The target is a tail assembly chaperone.

Target sequence: MRGQINLSLSDGKVIPLRFCTWSLKRFCKLQGIGPTQIGDALSGEDALDAIINLVRSAAEYPFYKEGKMPDFKEVDVCDWIDDMGGISSDKFKDIMAALSDSMNSGIEQPQTTSTEDGEVKKN

Starting nanobody binder, numbered sequentially along its chain: QVQLQESGGGLVQAGGSLRLSCAAAGRTSSILFMGWFRQAPGKEREFVGTMFLSLGVAYYADSVKGRFIISRDNAKNTVYLQMNSLKPEDTAVYYCAAGRFALDSESDARYWGQGTQVTVSS

Computed backbone of the complex, before any changes:
Amino acid sequence: MRGQINLSLSDGKVIPLRFCTWSLKRFCKLQGIGPTQIGDALSGEDALDAIINLVRSAAEYPFYKEGKMPDFKEVDVCDWIDDMGGISSDKFKDIMAALSDSMNSGIEQPQTTSTEDGEVKKN
Amino acid sequence: QVQLQESGGGLVQAGGSLRLSCAAAGRTSSILFMGWFRQAPGKEREFVGTMFLSLGVAYYADSVKGRFIISRDNAKNTVYLQMNSLKPEDTAVYYCAAGRFALDSESDARYWGQGTQVTVSS
């Protein structure tokens, strides 16, 4: 599994999502953050916005890979989430699992490593 | 840097209810999900359910859907597992787990509690 999952909408349209280095980089740009802040964005008061931008970035990847502009807007991403049953649906959980599979080592460390020498010696 | 402490396990009759608690302490801003796994004697540890903490949304294994409910307190540092309509098959050590992504695999969990025994007598 390469961080790929397809959304099958009720009208038969299929939206491929790719969670990869490119889509994470794009997500950070949309969210206005650096990679070390991804965990904070998902855990903070703007977590829903971060989740929408993460799905958006994953959906944009196939278009940019082919040299095309995405043919959807942010509100369309929200409609897709609603179509699958919302963020509480089993389908949405599958999206989060695909993200987890692609990012298993990269996102598990939200704290910066630069704090090691300043705070490690508390013991 | 996160410590998890379960409580609330015990012996209960089939059909009964039990509520487990998991208190999180330490750098809790580093976790996005808290949830529950269980291990019955002689079986592999299996997923029970998980909660995406910032949105308060819970997901469940098929075997417990409709019977188990994950909730949290207002401080968002304690997660509960309300277990209703308990069956002898629910007998297991229940573990609280936490991590940055969905916890439907043990490899997704960064932090684990010590476990609490739940025994459902027929």
């Amino acid at each position: 599994m390469r961080g790929q999952i397809n959304l099958s909408l009720s009208d038969g349209k299929v939206i491929p999502l790719r969670f990869c280095t490119w889509s994470l980089k794009r997500f950070c740009k949309l969210q206005g953050i650096g990679p070390t802040q991804i965990g904070d964005a998902l855990s903070g008061e703007d977590a829903l916005d971060a989740i929408i931008n993460l799905v958006r970035s994953a959906a944009e990847y196939p278009f940019y890979k082919e040299g095309k502009m995405p043919d959807f807007k942010e509100v369309d991403v929200c409609d897709w989430i609603d179509d699958m049953g919302g963020i509480s649906s089993d389908k949405f959980k599958d999206i989060m699992a695909a993200l987890s599979d692609s990012m298993n080592s990269g996102i598990e460390q939200p704290q910066t490593t630069s704090t090691e020498d300043g705070e490690v010696k508390k013991n | 840097q996160v410590q998890l402490q379960e409580s609330g396990g015990g012996l209960v009759q089939a059909g009964g209810s039990l509520r487990l608690s998991c208190a999180a302490a330490g750098r809790t801003s580093s976790i996005l999900f808290m949830g529950w796994f269980r291990q019955a004697p002689g079986k592999e540890r299996e997923f029970v359910g998980t909660m995406f903490l910032s949105l308060g949304v819970a997901y469940y294994a098929d075997s417990v859907k409709g019977r188990f409910i994950i909730s949290r307190d207002n401080a968002k540092n304690t997660v509960y597992l309300q277990m209703n309509s308990l069956k002898p098959e629910d007998t297991a050590v229940y573990y609280c787990a936490a991590g940055r992504f969905a916890l439907d695999s043990e490899s997704d969990a960064r932090y684990w509690g010590q476990g609490t025994q739940v025994t459902v007598s027929s």

All structures and outcomes here come from computational prediction, and none is measured.

## Variant 1

Q: Consider binder mutations F52W and L55D in CDR2. F52 rests on target I51, and L55 on target A47, L48 and I87. Do they raise, lower or preserve predicted binding?

A: They lower it sharply, leaving no reliable pose. A charge among hydrophobic residues is probably costly, and tryptophan may be too large.

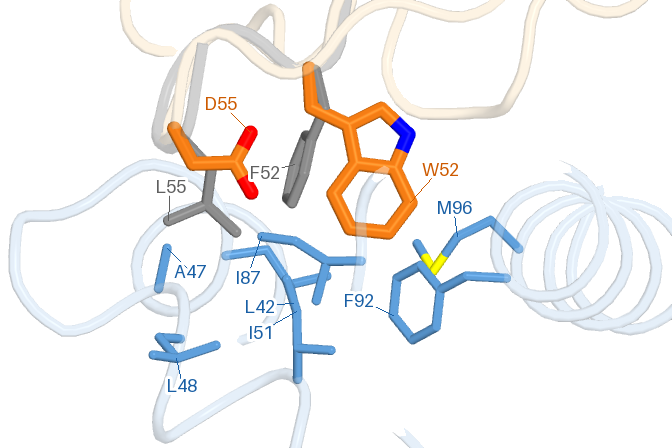
F52W and L55D are overlaid on the earlier pose near target L48, I51 and I87, with old side chains gray, new ones orange and target residues blue. Each close-up shows one of several predicted models, with close polar atoms joined by dashes; a bond that most other predictions lack is treated as absent in the text.

## Variant 2

Q: Binder F33 (CDR1) grazes target M96, and binder R100 (CDR3) grazes target I107, E108 and Q109. With F33Y and R100Q, is the binder predicted to become less sticky?

A: Yes, less sticky in the prediction, and its placement is uncertain. Such faint contacts do not explain the loss.

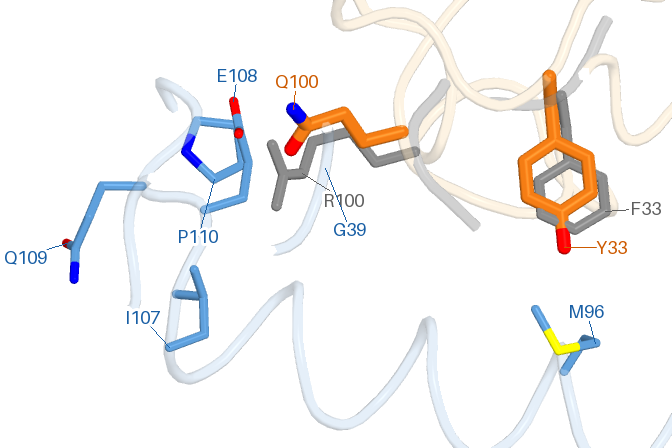
R100Q and F33Y appear with target M96, I107, E108 and Q109.

## Variant 3

Q: Binder V57 (CDR2) lies against target I87 and S88, and binder F101 (CDR3) against target L99, S100 and M103. Do V57K and F101Y weaken or strengthen the modelled association?

A: They weaken it greatly, and no clear pose emerges. Both add polarity to largely nonpolar contacts, a possible cause.

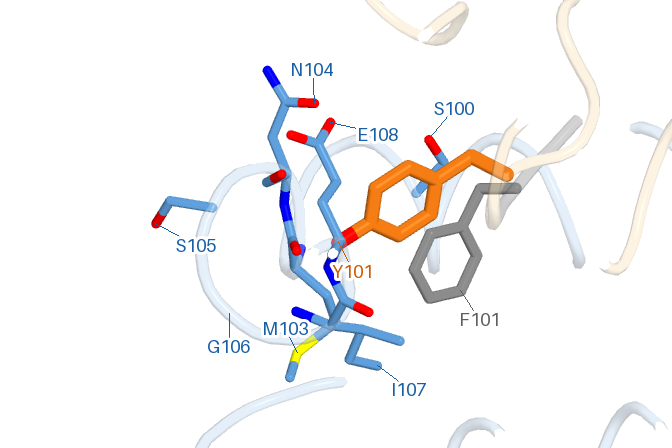
F101Y is overlaid on the earlier pose near target S100, M103 and N104.

## Variant 4

Q: Consider binder mutations L32F and F52L. L32 (CDR1) touches target L42 and S43, while F52 meets target I51. What happens to predicted binding?

A: It falls, with no dependable pose, so the starting design remains the best so far. A ring may crowd position 32, or leucine may underfill position 52.

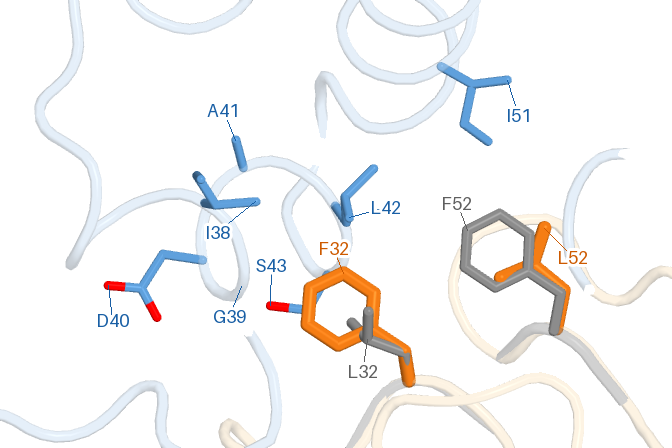
L32F and F52L are overlaid on the earlier pose near target L42, S43 and I51.

## Variant 5

Q: In the binder's CDR3, R100 skims target I107 to Q109, and A102 skims target S100. Do R100A and A102F reduce predicted stickiness?

A: No, the binder is predicted to be stickier, and both mutations carry forward. The pose shifts, with binder A100 meeting target Q109. Binder F102 covers target K93, M96 and A97, and its backbone hydrogen-bonds to target S100. Covering this helix plausibly outweighs the lost salt bridge from binder D104 to target K93, though neither mutation is tested alone.

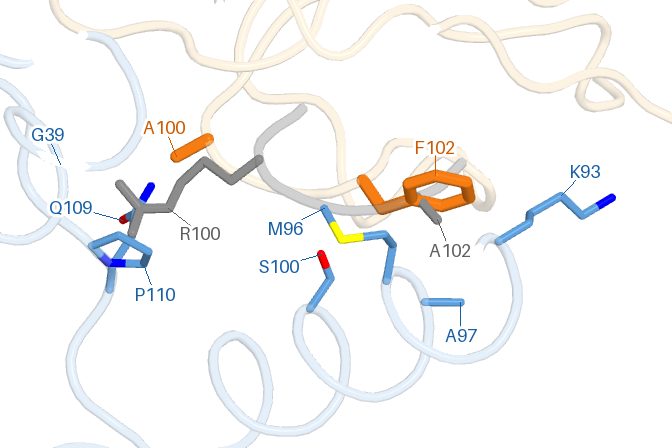
A102F and R100A appear with target K93, M96, A97, S100 and Q109.

## Variant 6

Q: Binder F101 and F102 line the target helix from K93 to N104, while binder R110 and Y111 make no lasting contact. Do the CDR3 mutations F101R, F102R, R110H and Y111T weaken or strengthen the modelled association?

A: They weaken it severely, leaving the pose unresolved. Two charged arginines probably cannot replace the rings' hydrophobic packing.

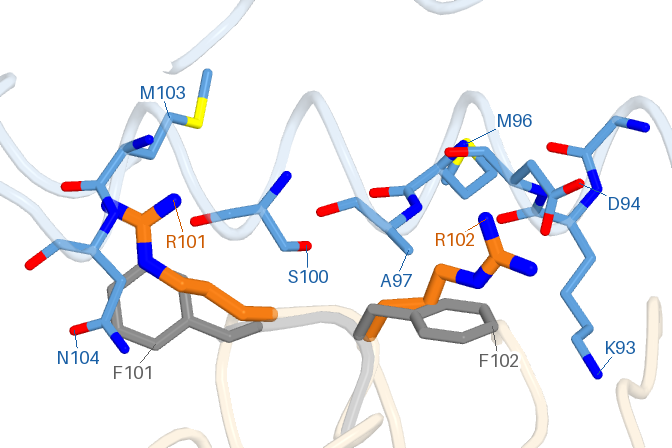
F102R and F101R are overlaid on the earlier pose near target K93, M96 and M103.

## Variant 7

Q: Consider binder mutations F52I, S54G, Y59R and F101M. In CDR2, F52 touches target L42, I51 and M96, while S54 and Y59 hydrogen-bond to the target backbone at L42 and I87, respectively. F101 lies around target M103. How does predicted binding respond?

A: It drops steeply, with no credible pose. Removing two hydrogen-bonding hydroxyls along with aromatic packing is a likely cause.

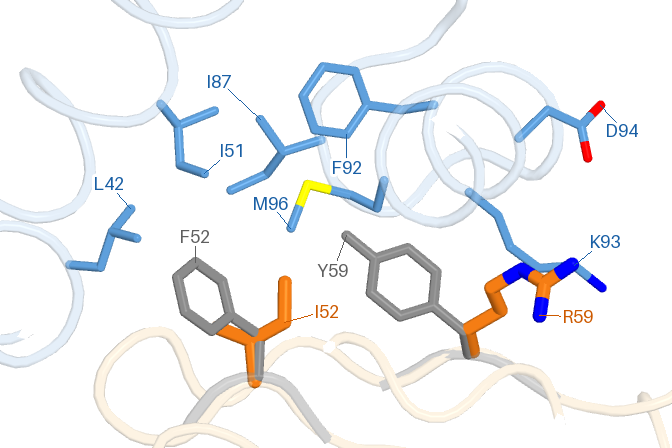
Y59R and F52I are overlaid on the earlier pose near target I51, I87 and K93.

## Variant 8

Q: Binder S30 (CDR1) brushes target T112, and binder Y59 sits against target I87, S88 and K93. With S30A and Y59S, is the binder expected to be less sticky?

A: Yes, far less sticky by prediction, and it cannot be placed reliably. Serine is probably too short to supply tyrosine's packing or its hydrogen bond.

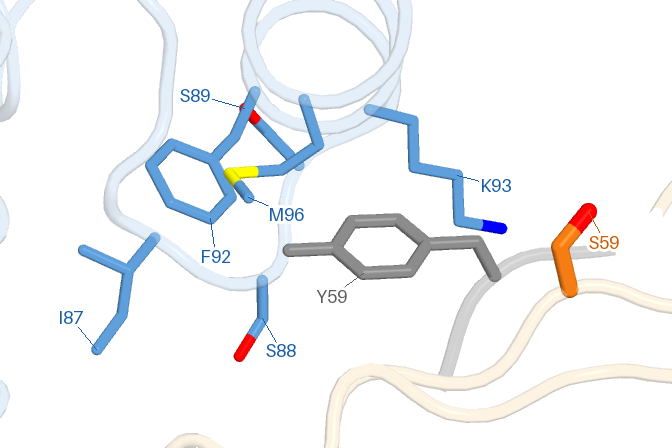
Y59S appears with target I87, S88 and K93.

## Variant 9

Q: Binder F52 contacts target L42, I51 and M96, and binder L55 contacts target A47, L48 and I87. Do F52Y and L55Y weaken or strengthen the computed association?

A: They weaken it greatly, with no trustworthy pose. This hydrophobic patch may tolerate added bulk and hydroxyls poorly.

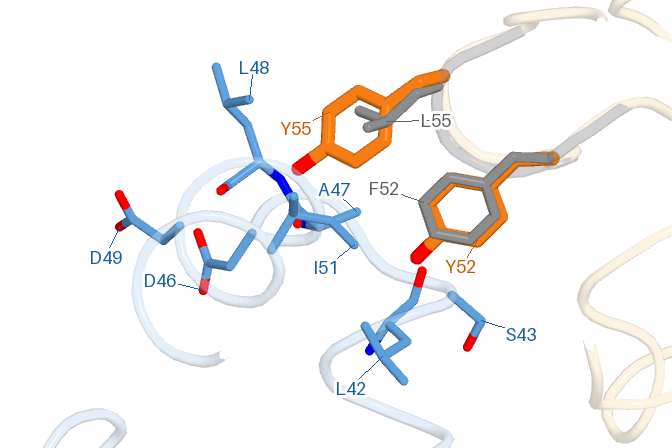
L55Y and F52Y are overlaid on the earlier pose near target L42, A47, L48 and I51.

## Variant 10

Q: Consider binder mutations L32Y, F101Y, F102D and D108L. L32 meets target L42 and S43, both phenylalanines flank target S100, and D108 (CDR3) hydrogen-bonds to target N104 near the like-charged target D101. Does predicted binding rise, fall or hold?

A: It falls a long way, and the pose is uncertain. Replacing a packed ring with aspartate may cost more than any relief of charge repulsion, though the other mutations could contribute.

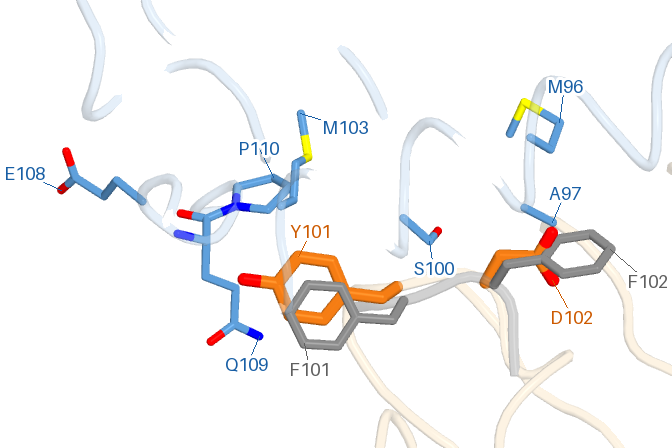
F101Y and F102D are overlaid on the earlier pose near target M96, A97, S100 and M103.

## Variant 11

Q: Binder L32 rests on target L42 and S43, where binder S54 also hydrogen-bonds to the backbone. Do L32A and S54Q reduce predicted stickiness?

A: No, they increase it, and both join the best design so far. In a shifted pose, binder A32 keeps the same partners, while binder Q54 touches target A47 and hydrogen-bonds to the backbone of target G44. The backbone of binder S29 also bonds to target S43, though some packing is lost elsewhere. Less bulk at 32 and longer reach at 54 may fit this helix end better.

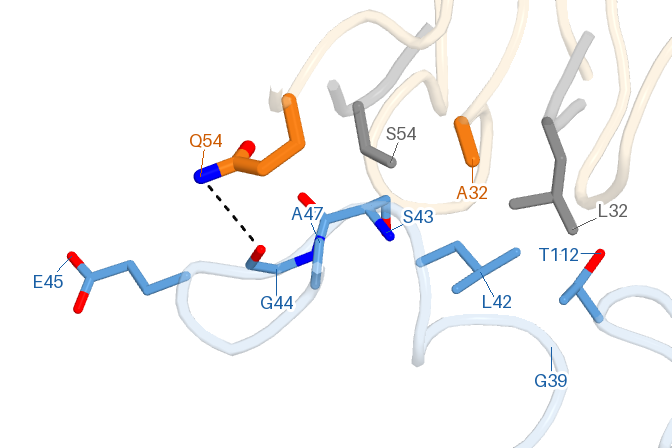
S54Q and L32A appear with target L42, S43, G44 and A47.

## Variant 12

Q: Binder L55 now touches target L48 and I87, and binder F101 touches target I38, S100 and M103. Do L55W and F101M weaken or strengthen the modelled association?

A: They weaken it sharply, giving no clear pose. Both positions stay hydrophobic, so shape may matter: tryptophan is bulky and methionine flexible.

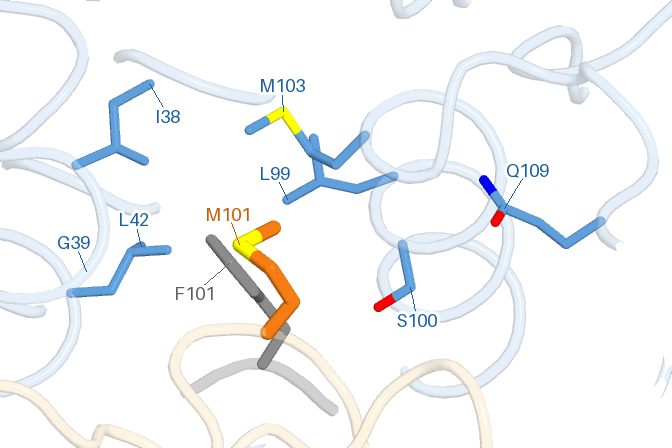
F101M appears with target I38, S100 and M103.

## Variant 13

Q: Consider F101I and S107R in the binder's CDR3. F101 meets target I38, S100 and M103, while S107 only grazes target N104. Do they raise, lower or preserve predicted binding?

A: They raise it, and both are kept. The pose moves, and binder I101 holds target S100 and M103. Binder R107 forms a salt bridge with target D101, despite nearing the positive target R2. That pairing and a compact hydrophobic side chain may offset lost hydrogen bonds to target S100.

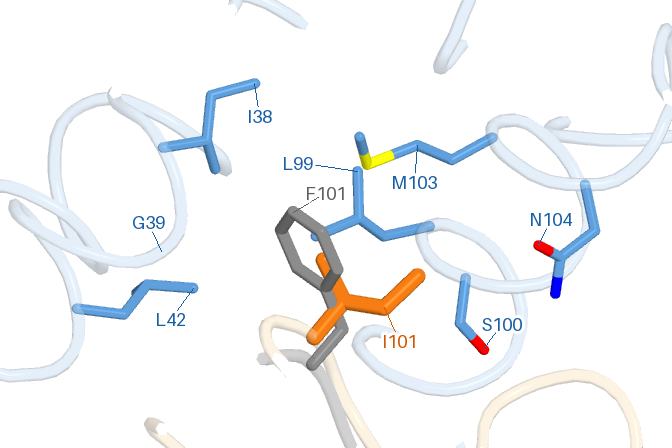
F101I appears with target I38, S100 and M103.

## Variant 14

Q: Binder A32 and Q54 hold the target between L42 and A47, binder I101 meets target S100 and M103, and binder R107 pairs with target D101. With A32F, Q54S, I101F and R107S, does predicted stickiness decline?

A: Yes, steeply, and no reliable pose remains. Three mutations undo earlier changes, so the sequence differs from variant 5 only by phenylalanine in place of leucine at 32. This suggests that a ring fits poorly there.

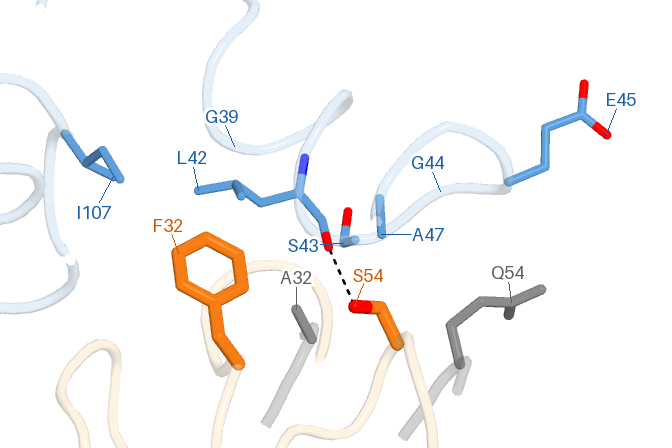
Q54S and A32F appear with target L42, S43, G44 and A47.

## Variant 15

Q: In the binder's CDR1, the S29 backbone bonds to target S43, and S30 skims target G39, D40 and S43. In its CDR3, G99 has no stable contact and D108 bonds to target N104. Do S29R, S30G, G99A and D108T weaken or strengthen the modelled association?

A: They strengthen it, and all four carry forward. Binder G30 makes a backbone hydrogen bond to target D40, which binder R29 grazes. Binder T108 keeps the bond to target N104, binder A99 stays out of steady contact, and binder F102 regains its backbone bond to target S100. Glycine's flexibility and reduced negative charge near acidic target residues may both help.

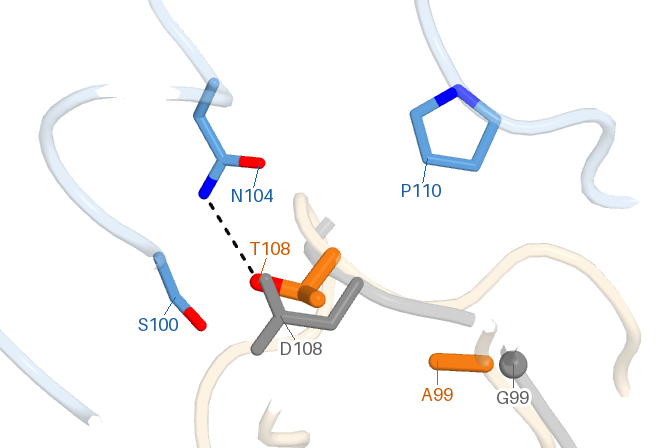
D108T and G99A appear with target S100, N104 and P110.

## Variant 16

Q: Consider binder mutations A32G, A100V, F102N and R107K. A32 touches target L42 and S43, and A100 brushes target G39 and L42. F102 covers target K93, M96 and A97, and R107 now leans on target N104. Which way does predicted binding move?

A: Sharply down. In the altered pose, binder N102 hydrogen-bonds to target M96 and S100 but leaves target K93 and A97. Binder G32 merely skims target S43, binder V100 adds no contact, and binder K107 loses touch. The new polar bonds apparently cannot repay the lost packing.

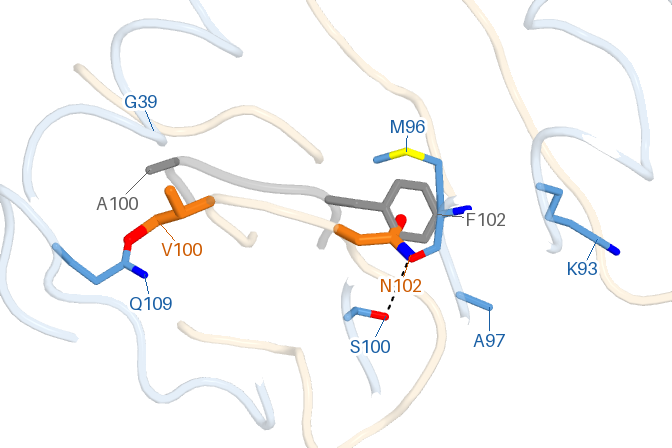
F102N and A100V appear with target G39, K93, M96 and S100.

## Variant 17

Q: Binder F52 meets target L42, A47 and I51, and binder F102 covers target K93, M96 and A97. Binder Q54 and T108 bond to target G44 and N104, respectively. With F52L, Q54S, F102P and T108N, is the binder predicted to be less sticky?

A: Yes, predicted stickiness falls. As the pose shifts, binder L52 loses target A47, while binder S54 and N108 bond to target L42 and S100 instead. Binder P102 touches target M96, L99 and S100 without the earlier backbone bond. Reduced aromatic packing and proline's missing amide hydrogen may be responsible.

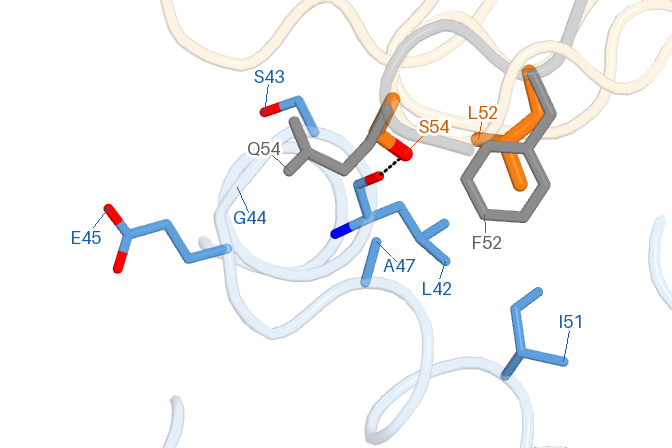
Q54S and F52L appear with target L42, G44, A47 and I51.

## Variant 18

Q: Binder Y59 bonds to the backbone of target I87 and rests on target S88 and K93, while binder A109 (CDR3) grazes target Q111. Do Y59F and A109Q weaken or strengthen the computed association?

A: They weaken it greatly. The pose moves, and binder F59 meets target F92 and K93 without the hydrogen bond. Binder Q109 has no lasting contact, and binder T108 loses its bond to target N104. The missing tyrosine hydroxyl is the likeliest cause, though it is not tested alone.

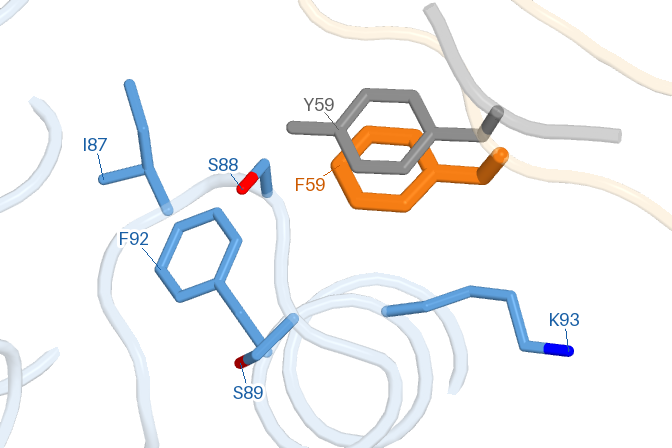
Y59F appears with target I87, S88, F92 and K93.

## What the predictions favor

The best design overall is variant 15, predicted to bind far better than the start. It carries S29R, S30G, L32A, S54Q, G99A, R100A, F101I, A102F, S107R and D108T.

Final sequence: QVQLQESGGGLVQAGGSLRLSCAAAGRTRGIAFMGWFRQAPGKEREFVGTMFLQLGVAYYADSVKGRFIISRDNAKNTVYLQMNSLKPEDTAVYYCAAAAIFLDSERTARYWGQGTQVTVSS

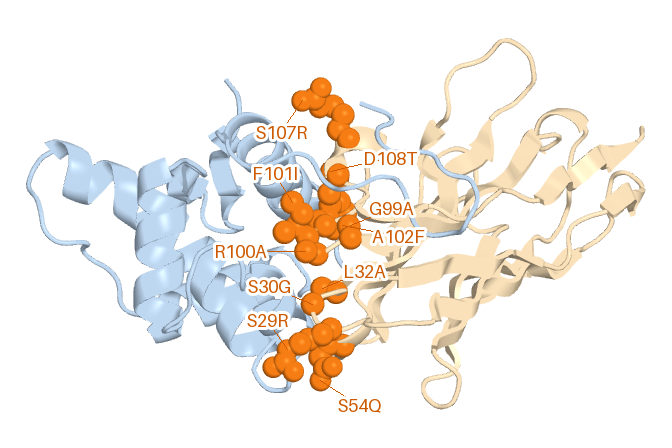
The final complex shows the target in pale blue and the binder in pale orange, with mutated side chains as orange spheres.

The predictions favor hydrophobic side chains of matching size on two target surfaces. Binder F52, L55 and V57 cover target L42, A47, I51 and I87, with a small alanine nearby at binder position 32. Binder I101 and the aromatic F102 cover the target helix from K93 to M103.

Around this packing, they favor hydrogen bonds: binder Y59 and Q54 to the target backbone at I87 and G44, the binder G30 backbone to target D40, and binder T108 to target N104, where binder R107 also rests. Binder K65, in the framework, adds a salt bridge to target D90.

They disfavor rings at binder position 32, charge or extra bulk at 52, 55 and 57, polar replacements at 101 and 102, and loss of tyrosine at 59. Because the mutations come in groups, these preferences for single positions remain inferences.